# Minibinder design against an HTH hxlR-type domain-containing protein

The target is an HTH hxlR-type domain-containing protein from the Bacteroidota/Chlorobiota group.

Target sequence: MFVCSPETCPVTYTTSIIGGRWKPIIIYLISEGICRFGDMQRSMPLITKTMLTQELRDLERNGIIHRQVFAEIPPRVEYSLTDWGKKTLPVLQAMAVWGNEFRAKQ

Starting binder sequence: MSEDEREDLRLRRRLRRKFLEIMGMLRDLIEDVRRHGSPEDLREVEEFARSLRNWFEPRYPNDDLNPDSEVPLQVYLDRLEEYRRRFQ

Backbone model:
């Protein structure tokens, strides 16, 4: 007998961490070297500063990205993928392949 | 005006207030160093103040201030406090 719930499903757990409208895009941008807040925002012109802030906090809290302050003058803040963050890339790519194929047939 | 636009305006105003506060503290420090410090110390502190102004002023009228912008301002403030300890 299978007993499944959102609380124990690995796929539901995964989407709660890296799913949604913006988190997959943010992870991709960071993987491509677009790793500063302003550059990410310019790459996603529909996102607001408030939303990008919340998305970055969520990803950082869950250990997907790391925020680093370079205390040079002038200072800068950069985001990078953690080891676990990098492991999301094959997952997101598989989703992209499926999504592109499904969209093309609609 | 949307709530997101209001939040952005509040952020920019808060960052500008902090920038002006730090610049005021730097002005006082520069005056102290001009009176009591070496020419090398004066050049160092003046260059530091110029770095902050050059960082902030182009960003304020443009949409290039964001929540992470608080971090550079705090780094400048922390470094200013190091100068104050050094030149006291």
């Amino acid at each position: 007998m299978f007993v499944c719930s959102p609380e124990t499903c690995p796929v539901t757990y995964t989407t709660s961490i890296i799913g949604g409208r913006w988190k997959p895009i943010i992870i991709y941008l960071i993987s491509e070297g677009i790793c500063r807040f302003g550059d990410m925002q310019r790459s996603m012109p529909l996102i607001t500063k408030t939303m990008l802030t919340q998305e970055l906090r969520d990803l950082e809290r869950n250990g997907i990205i790391h925020r680093q302050v370079f205390a040079e003058i002038p200072p800068r803040v950069e985001y990078s993928l953690t080891d676990w963050g990098k492991k999301t890339l094959p997952v997101l790519q598989a989703m992209a392949v499926w999504g592109n194929e499904f969209r093309a047939k609609q | 005006m949307s709530e997101d636009e209001r939040e952005d305006l509040r952020l920019r105003r808060r960052l500008r207030r902090k920038f002006l506060e730090i610049m005021g503290m730097l002005r006082d420090l520069i005056e102290d160093v001009r009176r009591h410090g070496s020419p090398e110390d004066l050049r160092e502190v003046e260059e530091f103040a110029r770095s902050l102004r050059n960082w902030f002023e182009p960003r304020y009228p443009n949409d290039d201030l964001n929540p992470d912008s608080e971090v550079p301002l705090q780094v400048y403030l922390d470094r200013l406090e190091e100068y104050r300890r050094r030149f006291q």

All structures and binding effects described here are computed, not measured.

## Mutant 1: p.Ser51Ile + p.Asn66Thr + p.Val75Lys

In the starting design, the first template, Ser51 grazes target Ile73 and Pro74, loop residue Asn66 rests against target Phe37 and Lys49, and Val75 meets target Ala71 and Pro75. Following these substitutions, the binder is predicted to bind far more weakly. No reliable pose emerges, though lysine seems ill suited to valine's nonpolar patch.

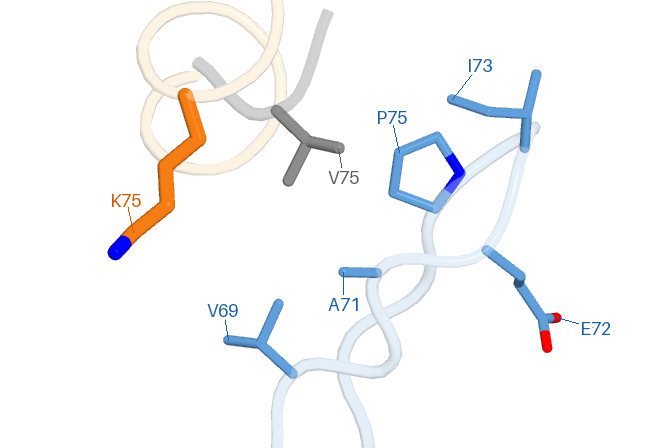
Binder p.Val75Lys overlaid on the template's pose near target Ala71 and Pro75, with the old side chain gray, the new one orange and target residues blue. Only one of the repeated predictions is pictured each time, with dashes for its possible hydrogen bonds; the description keeps to bonds found in a majority of the models.

## Mutant 2: p.Asp8His + p.Val75Lys

Asp8, in helix 1, forms a salt bridge with target Lys49, while Val75, in helix 3, covers target Ala71 and Pro75. The pair severely compromises predicted affinity. The complex is uncertain, but losing an acid and gaining a lysine could both hurt.

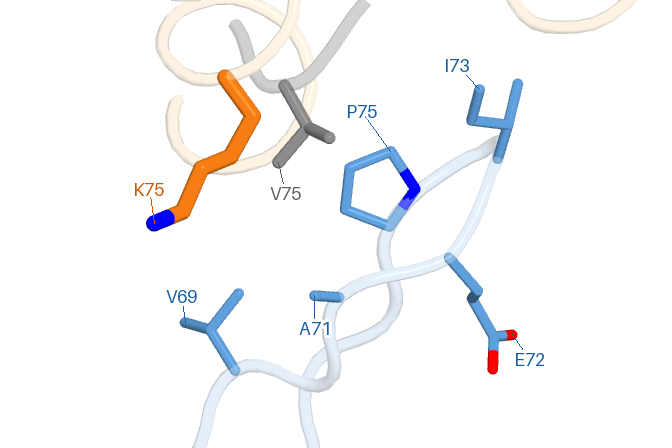
Binder p.Val75Lys near target Ala71, Ile73 and Pro75.

## Mutant 3: p.Glu7Leu + p.Val71Asn + p.Tyr76Ser

Glu7 hydrogen-bonds to target Thr50. In helix 3, Val71 touches target Val69 and Val77, and Tyr76 lies against target Ile73 and Pro75. Carrying these changes, the binder is expected to bind far worse than the template. It has no dependable placement, perhaps because polar side chains replace two hydrophobic contacts.

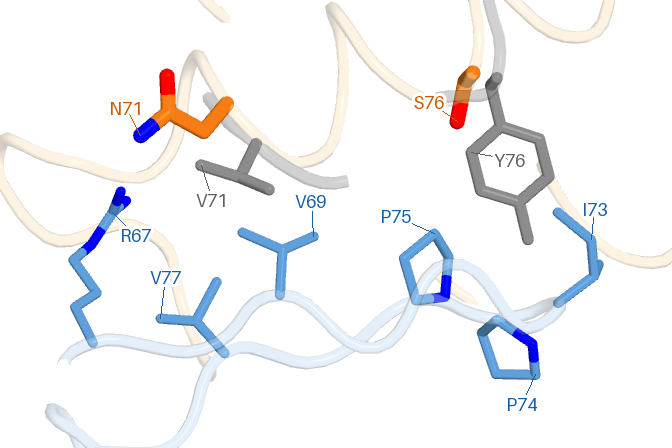
Binder p.Val71Asn + p.Tyr76Ser overlaid on the template's pose near target Val69, Ile73, Pro75 and Val77.

## Mutant 4: p.Asp8Tyr + p.Tyr76Ser

Asp8 pairs with target Lys49, and Tyr76 covers target Ile73 and Pro75. For this mutant, the model expects binding to fall sharply. The pose is unresolved, but tyrosine cannot form the salt bridge and serine probably offers too little surface.

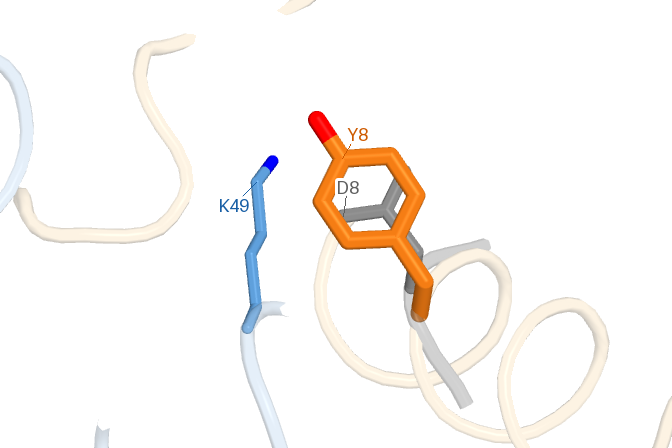
Binder p.Asp8Tyr overlaid on the template's pose beside target Lys49.

## Mutant 5: p.Leu65Phe + p.Asn66Ile

In the binder's loop, Leu65 makes a backbone hydrogen bond to target Lys49, and Asn66 touches that lysine and target Phe37. With both replaced, predicted binding is much weaker. No trustworthy complex forms; the bulkier side chains may distort the loop.

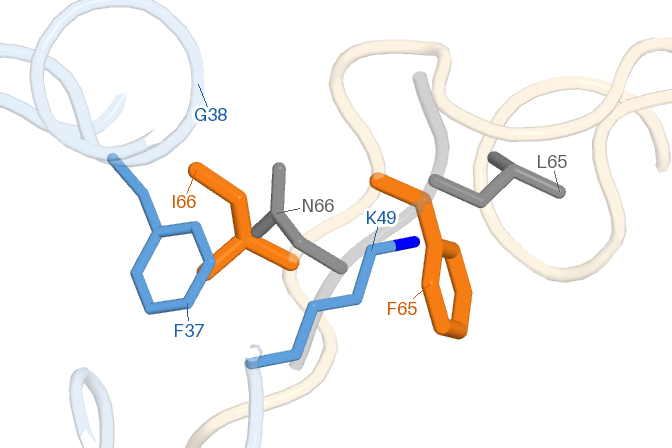
Binder p.Leu65Phe + p.Asn66Ile near target Phe37 and Lys49.

## Mutant 6: p.Asp8Met + p.Asn66Asp

Asp8 and Asn66 both contact target Lys49, and Asn66 also reaches target Phe37. The combination greatly reduces predicted affinity. The model cannot place the binder reliably, suggesting that a new loop acid does not compensate for the one removed.

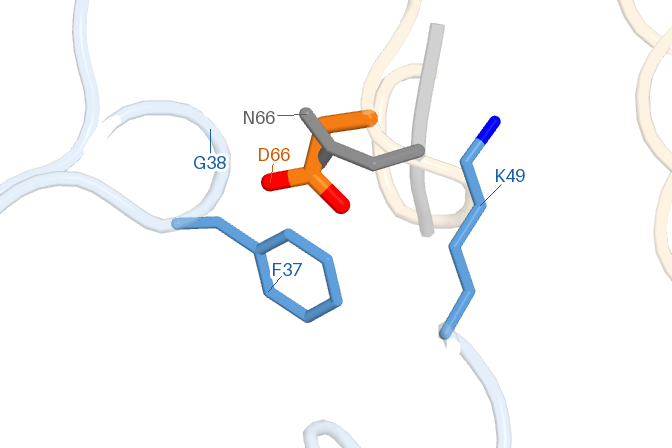
Binder p.Asn66Asp overlaid on the template's pose near target Phe37 and Lys49.

## Mutant 7: p.Arg6Glu + p.Asn66Asp

Arg6, in helix 1, has no lasting target contact, whereas Asn66 lies against target Phe37 and Lys49. This mutant is predicted to bind far worse than the template, with no settled pose. Suspicion falls on Asp66, which would put a charge beside an aromatic ring, although Glu6 could act indirectly.

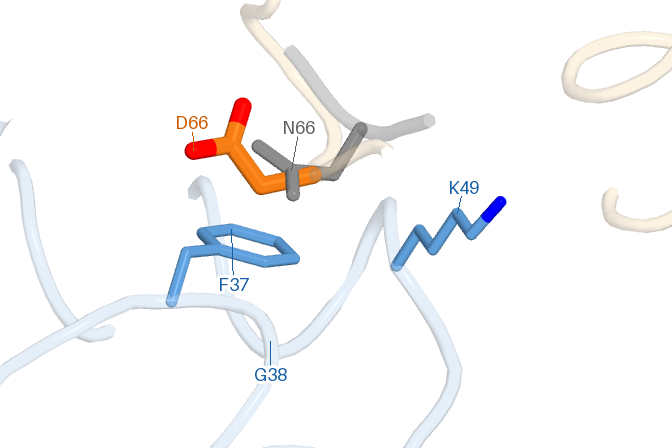
Binder p.Asn66Asp overlaid on the template's pose near target Phe37, Gly38 and Lys49.

## Mutant 8: p.Val71Ile + p.Val75Ser + p.Arg79Met

Along helix 3, Val71 meets target Val69 and Val77, Val75 meets target Ala71 and Pro75, and Arg79 brushes target Ala71 and Ile73. The model expects binding to fall. The geometry is uncertain, but isoleucine may crowd the target's strands while serine gives up nonpolar contact.

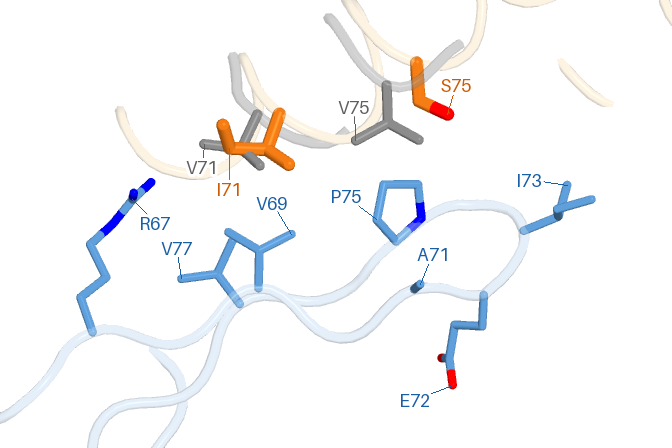
Binder p.Val71Ile + p.Val75Ser near target Val69, Ala71, Pro75 and Val77.

## Mutant 9: p.Leu65Gln + p.Tyr76His

Leu65 has a backbone hydrogen bond to target Lys49, and Tyr76 rests on target Ile73 and Pro75. Following these substitutions, modelled binding is far weaker and no clear pose remains. Histidine's smaller, more polar ring may cover that hydrophobic loop poorly.

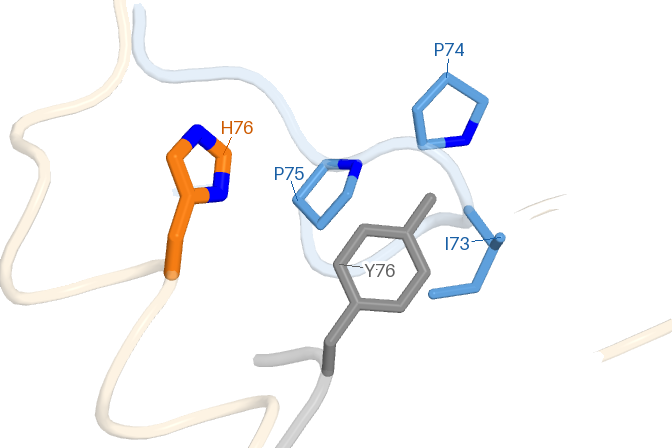
Binder p.Tyr76His overlaid on the template's pose near target Ile73 and Pro75.

## Mutant 10: p.Asp4Glu + p.Asp8Glu + p.Asn66Asp

Asp4 touches target Thr48, Asp8 pairs with target Lys49, and Asn66 contacts target Phe37 and Lys49. These changes badly compromise predicted affinity, leaving the pose undetermined. Both glutamates preserve charge, so their extra length or the recurring Asp66 may be responsible.

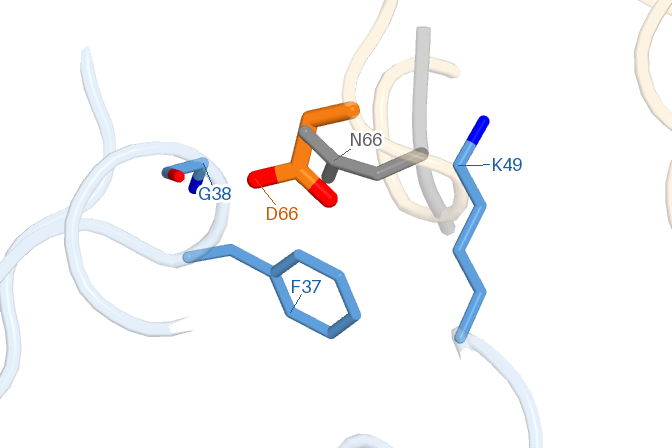
Binder p.Asn66Asp overlaid on the template's pose beside target Phe37 and Lys49.

## Mutant 11: p.Phe48Met + p.Asn66Phe + p.Asp68Leu

Phe48, in helix 2, skims target Ile73, and Asn66 touches target Phe37 and Lys49. Asp68, early in helix 3, forms a salt bridge with target Arg67 and a hydrogen bond with target Tyr79, amid target Phe37 and Val77. The mutant is expected to bind far worse than the template. No credible pose results, plausibly in part because leucine can make neither polar bond.

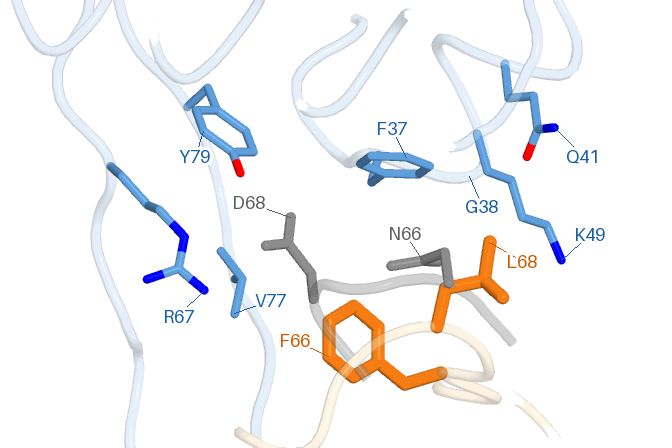
Binder p.Asn66Phe + p.Asp68Leu near target Phe37, Arg67 and Tyr79.

## Mutant 12: p.Val71Ala + p.Leu80Ala

Val71 sits against target Val69 and Val77, while Leu80, further along helix 3, makes no persistent target contact. For this pair, the model expects binding to rise greatly, and the mutant becomes the template. Binder Ala71 touches only target Val69, and Ala80 stays clear. Less bulk may let the helix settle better, but the contacts show no gain and neither substitution is tested alone.

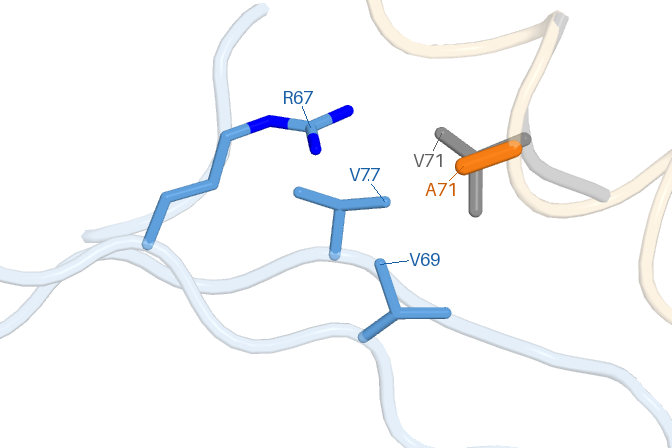
Binder p.Val71Ala near target Val69 and Val77.

## Mutant 13: p.Asn66Asp + p.Pro67Met

In the new template, Asn66 and Pro67, which starts helix 3, both touch target Phe37 and Lys49. Following these substitutions, predicted binding is far weaker. Asp66 keeps both contacts, and Met67 trades target Lys49 for Thr53. Binder Trp55 gains contact with target Pro74, and binder Asp63 a backbone hydrogen bond to target Lys49. These contacts do not explain the loss.

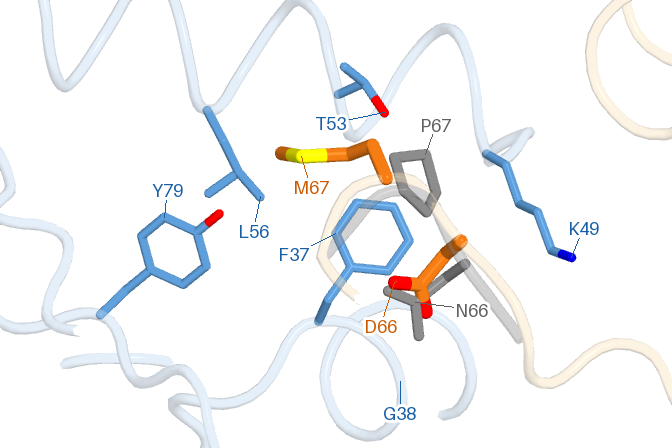
Binder p.Asn66Asp + p.Pro67Met near target Phe37, Lys49 and Thr53.

## Mutant 14: p.Asp63Tyr + p.Pro67Tyr

Loop residue Asp63 forms a salt bridge with target Lys49, and Pro67 touches target Phe37 and Lys49. The two tyrosines sharply lower predicted affinity. Tyr63 holds the lysine only through a backbone hydrogen bond, and Tyr67 meets only target Thr53. Losing the charge pair and the ring contact probably both matter.

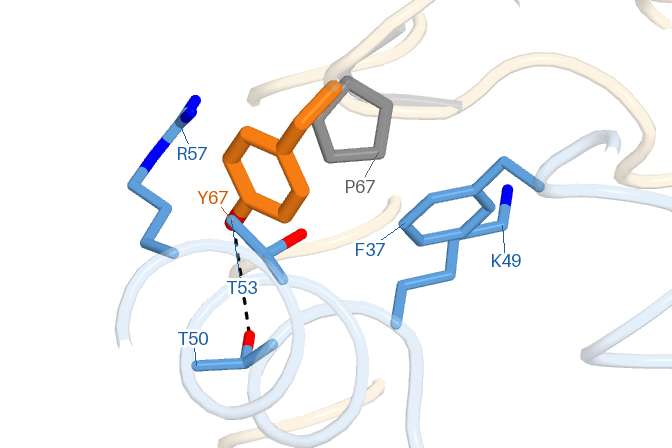
Binder p.Pro67Tyr near target Phe37, Lys49 and Thr53.

## Mutant 15: p.Asp64Glu + p.Pro67Met

Asp64, in the loop, pairs with target Arg42, while Pro67 rests on target Phe37 and Lys49. Carrying these changes, the binder is predicted to bind worse than the template. Glu64 keeps the salt bridge, but Met67 touches only target Thr53, and binder Asn66 leaves target Lys49. Proline's rigidity may be what positions the loop.

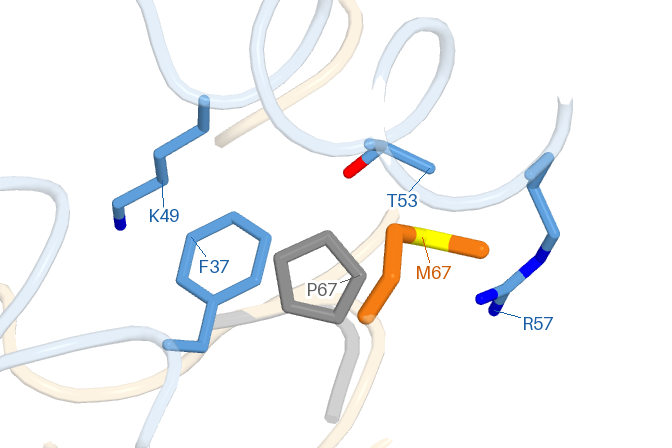
Binder p.Pro67Met near target Phe37, Lys49 and Thr53.

## Mutant 16: p.Asp4Glu + p.Pro67Met

Asp4 lies against target Thr48, and Pro67 against target Phe37 and Lys49. The model expects binding to fall steeply. Glu4 adds a hydrogen bond to the threonine, but Met67 shifts to target Thr53 and Arg57, and binder Asn66 again loses target Lys49. The missing proline is the likelier cause.

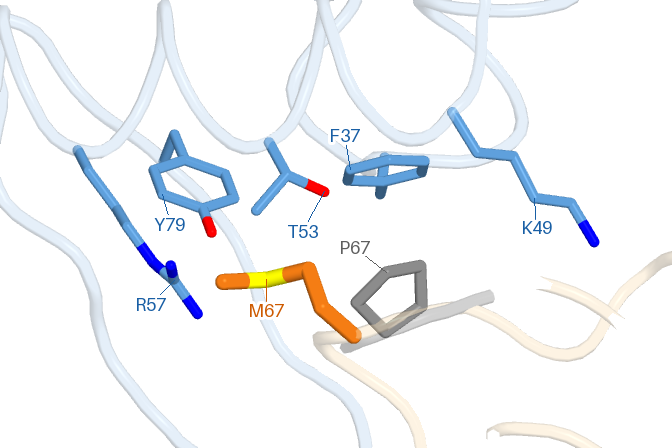
Binder p.Pro67Met near target Phe37, Thr53 and Arg57.

## Mutant 17: p.Asp8Asn + p.Arg13Glu + p.Pro72Ile

Asp8 forms its salt bridge with target Lys49, Arg13 in helix 1 has no regular target contact, and Pro72 in helix 3 touches target Pro75 and Val77. Following these substitutions, the binder is predicted to bind more strongly, and it becomes the template.

Asn8 hydrogen-bonds to target Lys49 while still lying against it, so position 8 can do without a charge. Ile72 meets target Pro75 and Arg76, and Glu13 stays off the interface. Binder Asp4 gains a hydrogen bond to the backbone of target Thr50, while binder Asn66 and Ala71 lose target Lys49 and Val69, respectively. Isoleucine may fit the target's surface better, but no substitution can be credited alone.

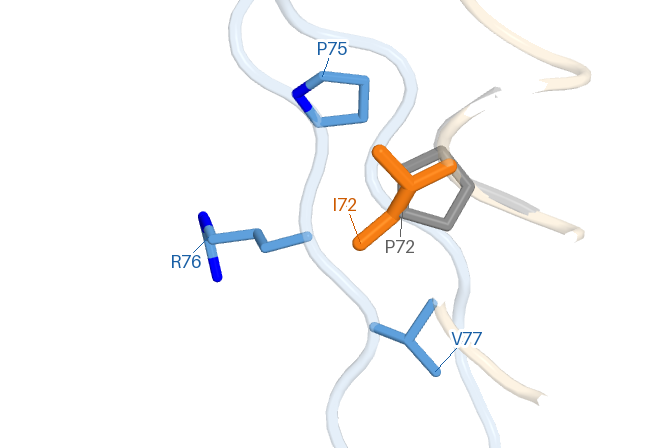
Binder p.Pro72Ile near target Pro75, Arg76 and Val77.

## Mutant 18: p.Ser51Arg + p.Pro67Thr + p.Ile72Leu

Ser51, in helix 2, lightly touches target Ile73 and Pro74. Pro67 now rests on target Phe37 and Thr53, and Ile72 on target Pro75 and Arg76. The combination strongly compromises predicted affinity. Arg51 leans on target Ile73, Leu72 adds target Val77, and Thr67 hydrogen-bonds to target Thr53 but leaves Phe37. Proline's removal is again a plausible cause.

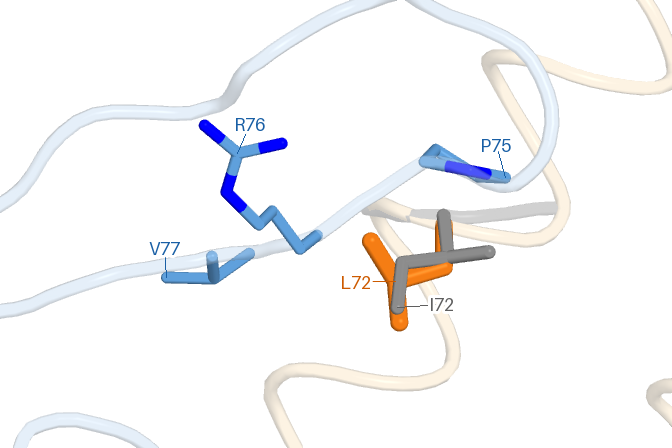
Binder p.Ile72Leu near target Pro75, Arg76 and Val77.

## Final design

Mutant 17 is the best overall, with a confidently modelled interface and far better predicted binding than the start. It carries p.Asp8Asn + p.Arg13Glu + p.Val71Ala + p.Pro72Ile + p.Leu80Ala.

Final binder sequence: MSEDERENLRLRERLRRKFLEIMGMLRDLIEDVRRHGSPEDLREVEEFARSLRNWFEPRYPNDDLNPDSEAILQVYLDRAEEYRRRFQ

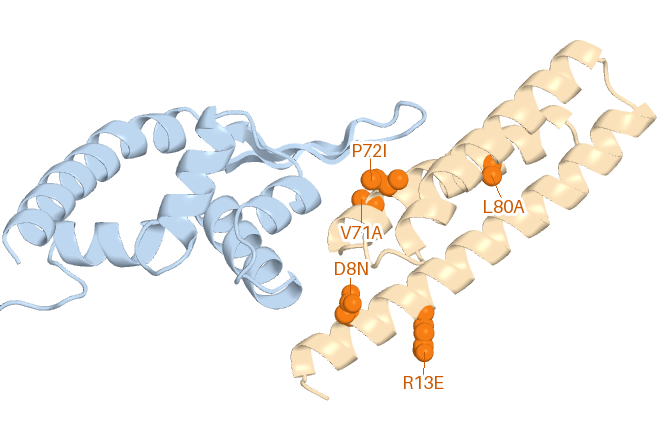
The final complex, with the target pale blue, the binder pale orange and side chains that differ from the start as orange spheres.

## What the target wants

The predictions favor short polar side chains around target Thr48, Lys49 and Thr50: binder Asp4, Asn8 and Asp63, supported by a backbone hydrogen bond from Leu65. They also favor acids at binder positions 64 and 68, facing target Arg42 and Arg67, with Asp68 additionally bonding to target Tyr79. Binder Asn66 and Pro67 sit against target Phe37, and every mutant replacing either is predicted to bind worse.

The target's loop from Ala71 to Pro75 suits nonpolar surface, supplied by binder Phe48, Ile72, Val75 and Tyr76, with binder Arg79 hydrogen-bonding to its backbone. The largest predicted gain comes with alanines at binder positions 71 and 80.

The predictions argue against longer or bulkier residues at binder position 8, charge at 66, loss of the proline at 67 or the acids at 63 and 68, and polar replacements at 75 or 76. Every mutant combines substitutions, so each single-position preference remains an inference.